# Editing a minibinder against a DUF4265 domain protein

The starting design is a 70-residue minibinder that lays its helix, a neighbouring strand and the loop between them against a DUF4265 domain-containing protein from Actinomycetes. All structures and binding outcomes here come from prediction, and none is measured.

Target: MAMVDLAPFDLGGMREQLWLRRTEEGGGYEVCCIPFYAYGLALGDVVAKSGEDTVDGLISKSGRRALRVFFADPRPPADSRSELRSAVDSAGLLSEWNGDRHVAIDVPEMSLMQPVFDSVQEEIQNGTAFWEWSDARNFGSA

Starting design: MELTVRIEYRGRRYDVRIREIGRDEEEGLVVFEVEVEGERFEIKLPSAEELIRYARAIANTVVHQLERRR

Computed backbone of the complex, before any changes:
């Protein structure tokens, strides 16, 4: 595993832990998790490390994205979390939850995502759920 | 508390201002006003710390919702 400094993403003082696996020829480390906070990184990307435990740079992109959804109201009038889980499972997508109100969803291709967006549309419209793409910003740029 | 998040969407730049305006004591939530392009929205979160952590997702969503209404 290694840490990503989140200061470049306006989250100074925070770091995100990523699970990594060394690639075959030692040409880098493959990201084995779905990032929650870092931008420009996704499952299957290959990164470089600096020292023993810091992600230093992006070597290659896997072509995947991550969709991150934050459920702001712990007890919303219309709770979409079960429907979202079902939509993700039905679409055959991987996801990881950070607590019960923040989810990162692996996106191998965009054609799979409409049912996922549909599942949370009411909470988006009501202002109780929010979303972003992991590649809204590049890795390594301020 | 107040912060500004810059969102780029379809080649346009949006400055999204988010500031604390009150509390919903019944729900135990902090109320924030989100302002972008003269439009104002309310959101509620358990704490200001969560605003800091999720401000970009919030701003991104509000900008997309604003543009879908136009």
């Amino acid at each position: 595993m290694a840490m990503v400094d989140l200061a470049p993403f306006d989250l100074g003082g925070m770091r995100e832990q990523l699970w990594l696996r060394r690639t075959e020829e030692g040409g880098g480390y493959e990201v084995c998790c779905i990032p929650f906070y870092a931008y420009g990184l996704a499952l299957g990307d290959v990164v470089a490390k600096s020292g023993e435990d810091t992600v230093d740079g992006l070597i290659s992109k896997s072509g995947r994205r991550a969709l991150r959804v934050f459920f702001a109201d712990p007890r919303p009038p219309a709770d979409s979390r079960s429907e979202l889980r079902s939509a993700v499972d039905s679409a055959g997508l991987l996801s990881e939850w950070n607590g019960d109100r923040h989810v990162a969803i692996d996106v191998p291709e965009m054609s799979l995502m409409q049912p996922v967006f549909d599942s949370v549309q009411e909470e988006i419209q009501n202002g109780t759920a929010f979303w972003e793409w992991s590649d809204a910003r590049n890795f390594g740029s301020a | 508390m107040e912060l500004t998040v810059r969102i780029e969407y379809r080649g346009r730049r949006y400055d999204v201002r988010i500031r604390e305006i009150g509390r919903d004591e019944e729900e135990g939530l902090v109320v924030f006003e989100v302002e972008v392009e003269g439009e104002r929205f309310e959101i509620k979160l358990p704490s200001a710390e969560e605003l800091i952590r999720y401000a970009r997702a919030i701003a991104n969503t509000v900008v997309h919702q604003l543009e879908r209404r136009r």

The binder's helix begins near target F70 and R101, runs along the target strand carrying F130, W131 and E132, and reaches target I124. Each step edits the running best, and only improvements are carried forward.

## The middle of the helix

Step 1 makes A57->F and T61->S. Both original residues rest on target F130 and W131; A57 also meets E132, and T61 hydrogen-bonds to the W131 backbone. With these edits, the binder is predicted to bind worse. F57 reaches target R68, V69 and F70, while S61 keeps the hydrogen bond but loses its W131 packing. Binder N60 trades the target's W131 backbone for Y39 and E132, suggesting that the helix sits differently.

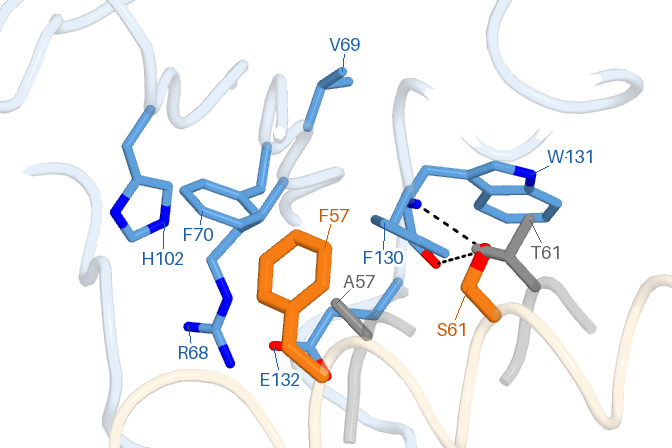
A57->F and T61->S near target F70, F130 and W131, with old side chains gray, new ones orange and target residues blue. Throughout, dashed lines are the polar contacts of just the one model drawn; the text follows the consensus of the predictions, so the two can differ.

Step 2 makes I58->V and N60->Q. I58 touches target F130, and N60 bonds to the target's W131 backbone. Once these are in the sequence, predicted affinity is much lower. V58 still meets F130, but Q60 bonds to the backbone of target W133 instead, and binder A57 leaves F130. The longer amide may pull the helix out of register.

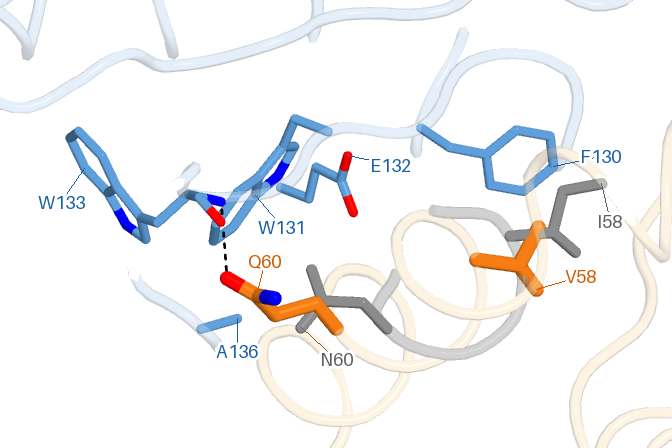
I58->V and N60->Q beside target F130, W131 and W133.

Step 3 makes Y54->W and T61->W. Y54 lies against target Y37, F70 and H102, hydrogen-bonding to Y37 and H102, while T61 sits on target F130 and W131. The pair likely makes a far looser binder than the running best. No reliable bound arrangement emerges, so crowding by the two indoles is only a guess.

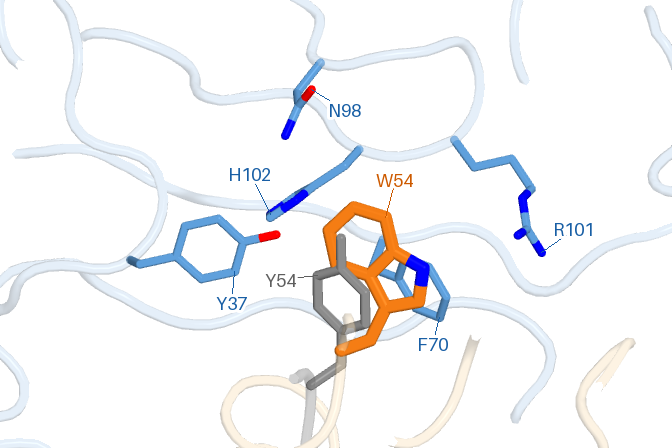
Y54->W among target Y37, F70 and H102.

Step 4 makes A57->R and I58->F, replacing two residues that share target F130. In this variant, the modelled interaction is greatly weakened. The binder shifts: R57 reaches target L11, F36, Y37 and H102 and pairs with E132, while F58 moves to target F70. Binder I43 and L45 lose their packing, so accommodating the larger side chains probably lifts the strand away.

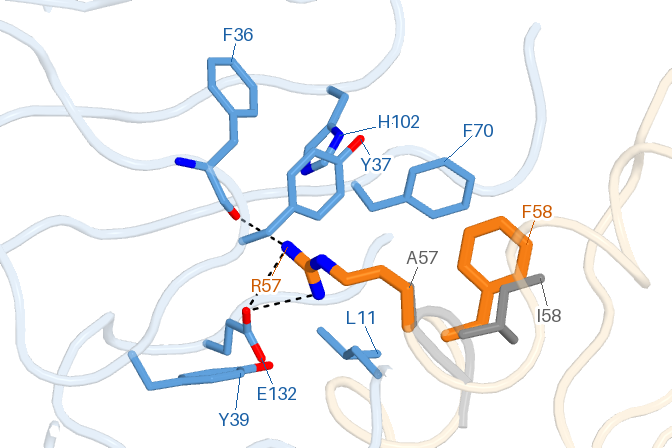
A57->R and I58->F near target Y37, F70 and E132, with the old binder laid onto the new pose.

## The loops and the helix face

Step 5 makes P46->A and E50->D. P46 touches target P74 and R101; E50 touches target F70 and forms a salt bridge with R101. If both edits are made, the binder is expected to bind worse. D50 keeps those contacts, but A46 loses R101, and binder L45 and Q65 lose their packing. Shorter side chains may cover this patch less well.

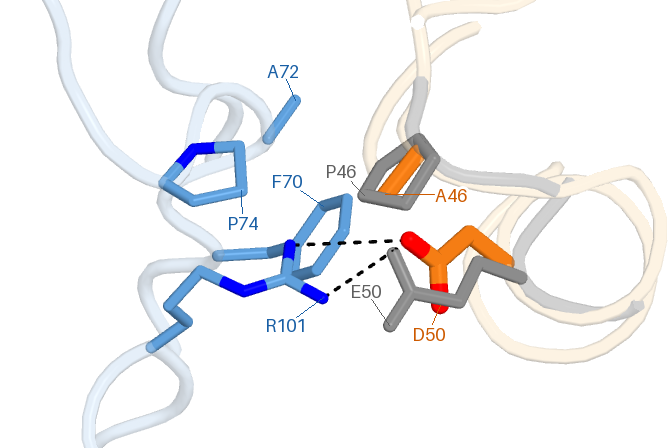
P46->A and E50->D beside target F70, P74 and R101.

Step 6 makes L29->Y and I58->L. L29 only grazes target D73 and P74, and I58 rests on target F130. With both in place, computed affinity is much lower. Y29 hydrogen-bonds to D73, L58 keeps F130, and binder E27 pairs with target R75. These apparent gains do not explain the loss.

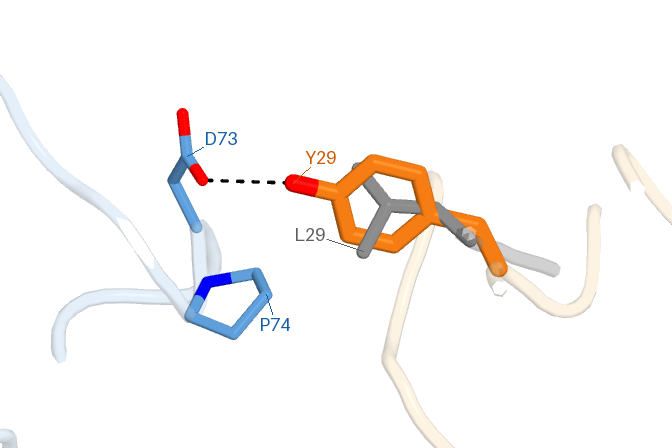
L29->Y next to target D73 and P74.

Step 7 makes A57->F and N60->L. A57 faces the target strand from F130 to E132, whose backbone N60 bonds to. The result is likely a far looser binder. F57 again extends to target R68, V69 and F70, while L60 touches only target A136. Leucine's side chain cannot hydrogen-bond, which plausibly compounds any crowding from the ring.

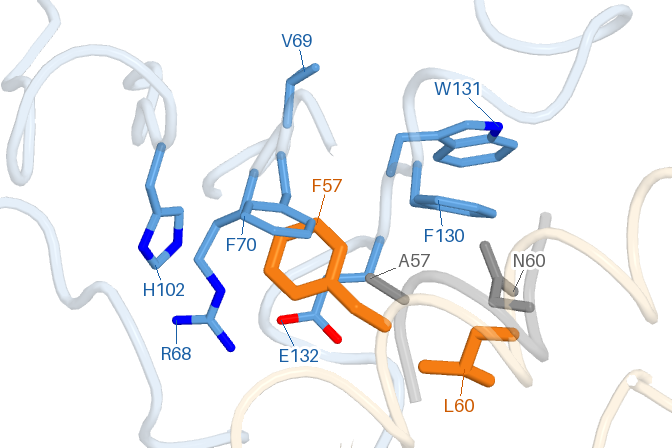
A57->F and N60->L near target F70, F130, W131 and E132.

## The far end of the helix and the adjoining strand

Step 8 makes N60->W and H64->S. Both original residues engage target W131, N60 by a hydrogen bond and H64 by packing. In this variant, the predicted interaction is much weaker. W60 lies against target W131 and W133, S64 hardly reaches W131, and binder A57 loses target F130 and W131. The added aromatic surface seems a poor substitute for the original close fit.

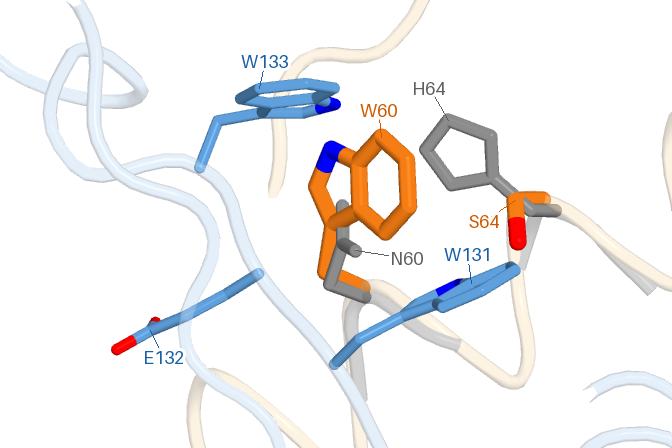
N60->W and H64->S beside target W131, E132 and W133.

Step 9 makes K44->A and H64->R. K44 skims target A72, and H64 leans on target W131. With these edits, the binder is predicted to bind far worse. A44 stays marginal and R64 still meets W131, but binder A57 loses F130 and W131, and binder N60 loses its hydrogen bond. The cost may lie in that disturbance to the helix centre.

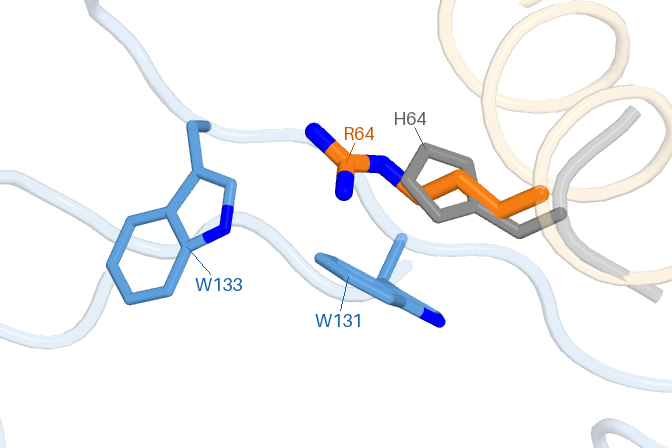
H64->R near target W131 and W133.

Step 10 makes L45->W and Q65->V. L45 contacts target F70 and A72, and Q65 contacts target I124. Once both are introduced, expected affinity is far lower. The binder cannot be placed with confidence, leaving no contacts to interpret. Tryptophan may simply be too large beside F70.

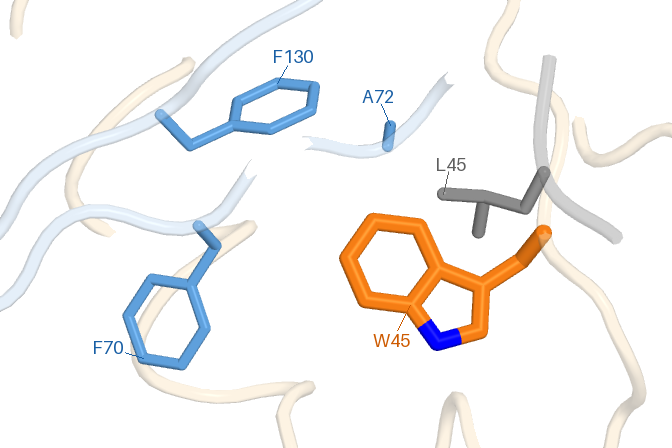
L45->W among target F70, A72 and F130.

## Charged contacts and the interface rim

Step 11 makes E27->R and P46->E. E27 has no lasting contact, and P46 sits against target P74 and R101. The pair likely makes a tighter binder than the running best. R27 forms a salt bridge with target D73 and bonds to the R75 backbone. E46 keeps proline's contacts and adds a salt bridge to R101. Matching these charges appears to outweigh binder L45 leaving target F70 and A72, though neither edit is tested alone. Both are carried forward.

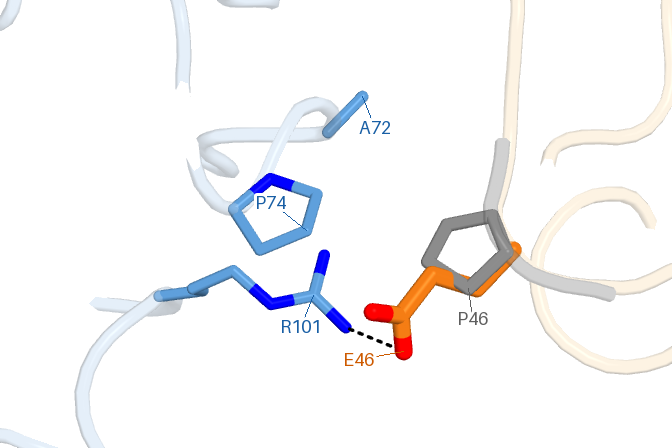
P46->E beside target A72, P74 and R101.

Step 12 makes R27->E and N60->K. R27 holds target D73 and R75, and N60 bonds to the target's W131 backbone. In this variant, the computed interaction is greatly weakened. The binder docks differently, with K60 engaging target Y39, F130 and E132, and E27 making only a backbone bond to R75. Losing both the D73 salt bridge and the W131 bond is a plausible cause.

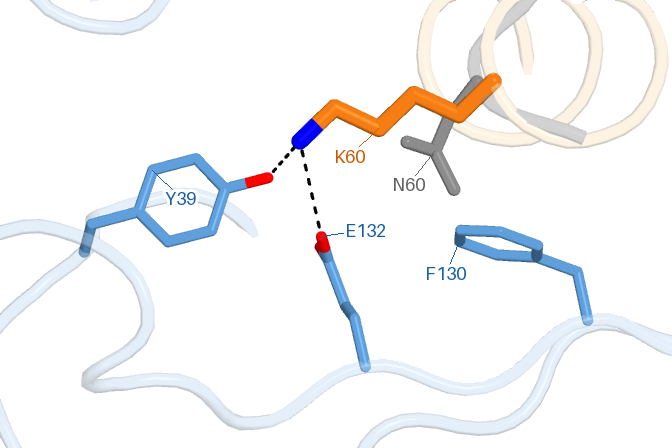
N60->K near target Y39, F130 and E132, with the old binder laid onto the new pose.

Step 13 makes I21->V and Q65->L. I21 makes no consistent contact, and Q65 touches target I124. If both are made, the binder is predicted to bind about equally well. V21 stays uninvolved, L65 keeps I124 and adds target Q125, and binder R68 bonds to target Q121. This rim seems to accept leucine with little benefit, and the running best stands.

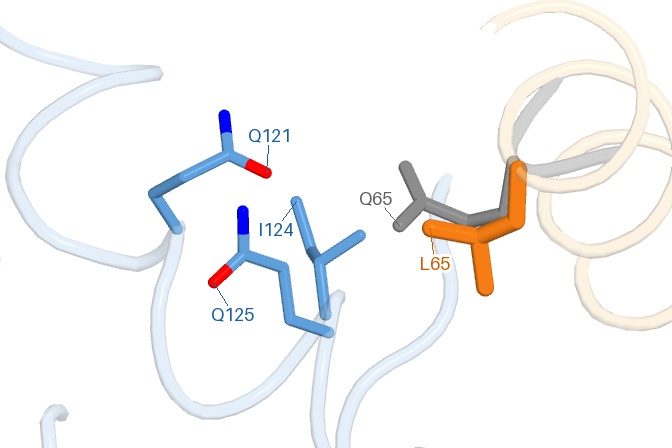
Q65->L beside target Q121, I124 and Q125.

Step 14 makes L29->E and E46->F. L29 brushes target D73 and P74, while E46 touches P74 and pairs with target R101. With these in the sequence, predicted affinity is lower. F46 keeps the packing without the salt bridge, E29 finds no stable partner, and binder R27 loses its bond to target R75. The lost charge pair probably matters, and an acid near D73 may also be repelled.

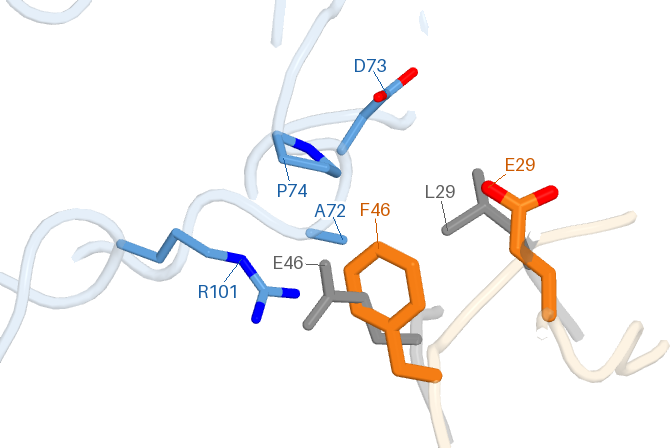
L29->E and E46->F near target D73, P74 and R101.

## The first turns of the helix

Step 15 makes Y54->I and R56->W. Y54 contacts target Y37, F70 and H102; R56 touches target Y39 and the like-charged R137. The binder is likely neither tighter nor looser than the running best. I54 keeps only F70, while W56 spreads across target Y39, E132, A136 and R137. Broader packing and relief of repulsion may offset the lost tyrosine contacts, or neither change may matter much. The edits are not kept.

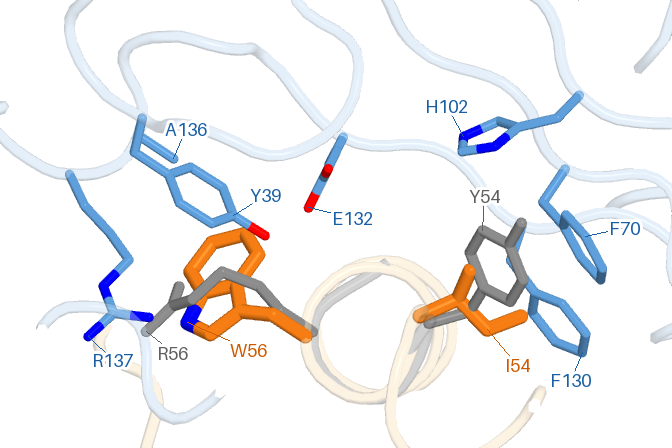
Y54->I and R56->W among target Y39, F70, H102 and R137.

Step 16 makes R53->L and Y54->H. R53 touches target M14, and Y54 meets target F70 and hydrogen-bonds to Y37 and H102. In this variant, the modelled interaction is strengthened. L53 covers target M14 and Y37, and H54 packs against F70 and H102 without tyrosine's hydrogen bonds. Leucine plausibly suits this nonpolar patch better than arginine, although the two contributions cannot be separated. Both edits are kept.

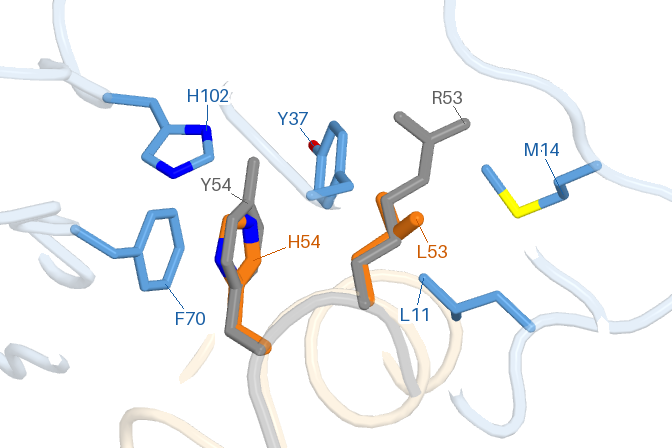
R53->L and Y54->H beside target M14, Y37, F70 and H102.

## The whole interface

The best design overall comes from step 16 and carries E27->R, P46->E, R53->L and Y54->H. It is predicted to bind better than the start, with a confidently modelled interface.

Final design: MELTVRIEYRGRRYDVRIREIGRDEERGLVVFEVEVEGERFEIKLESAEELILHARAIANTVVHQLERRR

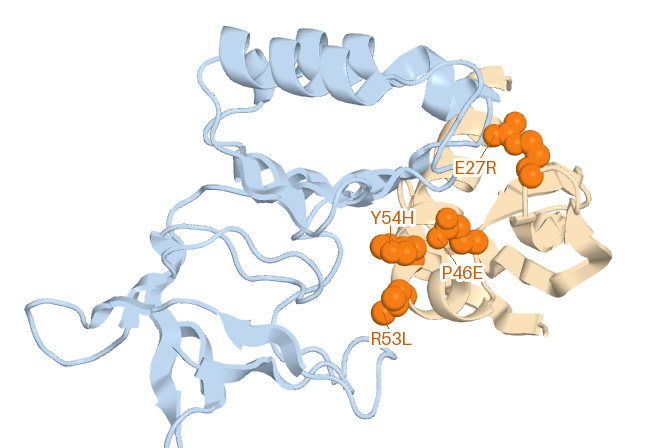
The final complex, with the target pale blue, the binder pale orange and side chains that differ from the start as orange spheres.

The predictions favor a helix seated closely on target F130, W131 and E132. On the binder, that means a small A57, nonpolar I43 and I58 against F130, N60 and T61 bonding to the W131 backbone, and H64 packing on W131. Nearby, they favor binder L53 over target M14 and Y37, together with H54 against target F70 and H102; tyrosine's hydrogen bonds appear dispensable. Around the loops they favor complementary charges, with binder R27 facing target D73, and binder E46 and E50 facing target R101.

Variants with bulk at binder position 57, any tested replacement at 58, 60, 61 or 64, or tryptophan at 45 or 54 all fare worse in prediction. Because the edits come in pairs, these are cautions rather than verdicts on single residues. Extra contacts alone do not ensure better predicted binding: the favored designs add theirs while leaving the helix centre undisturbed.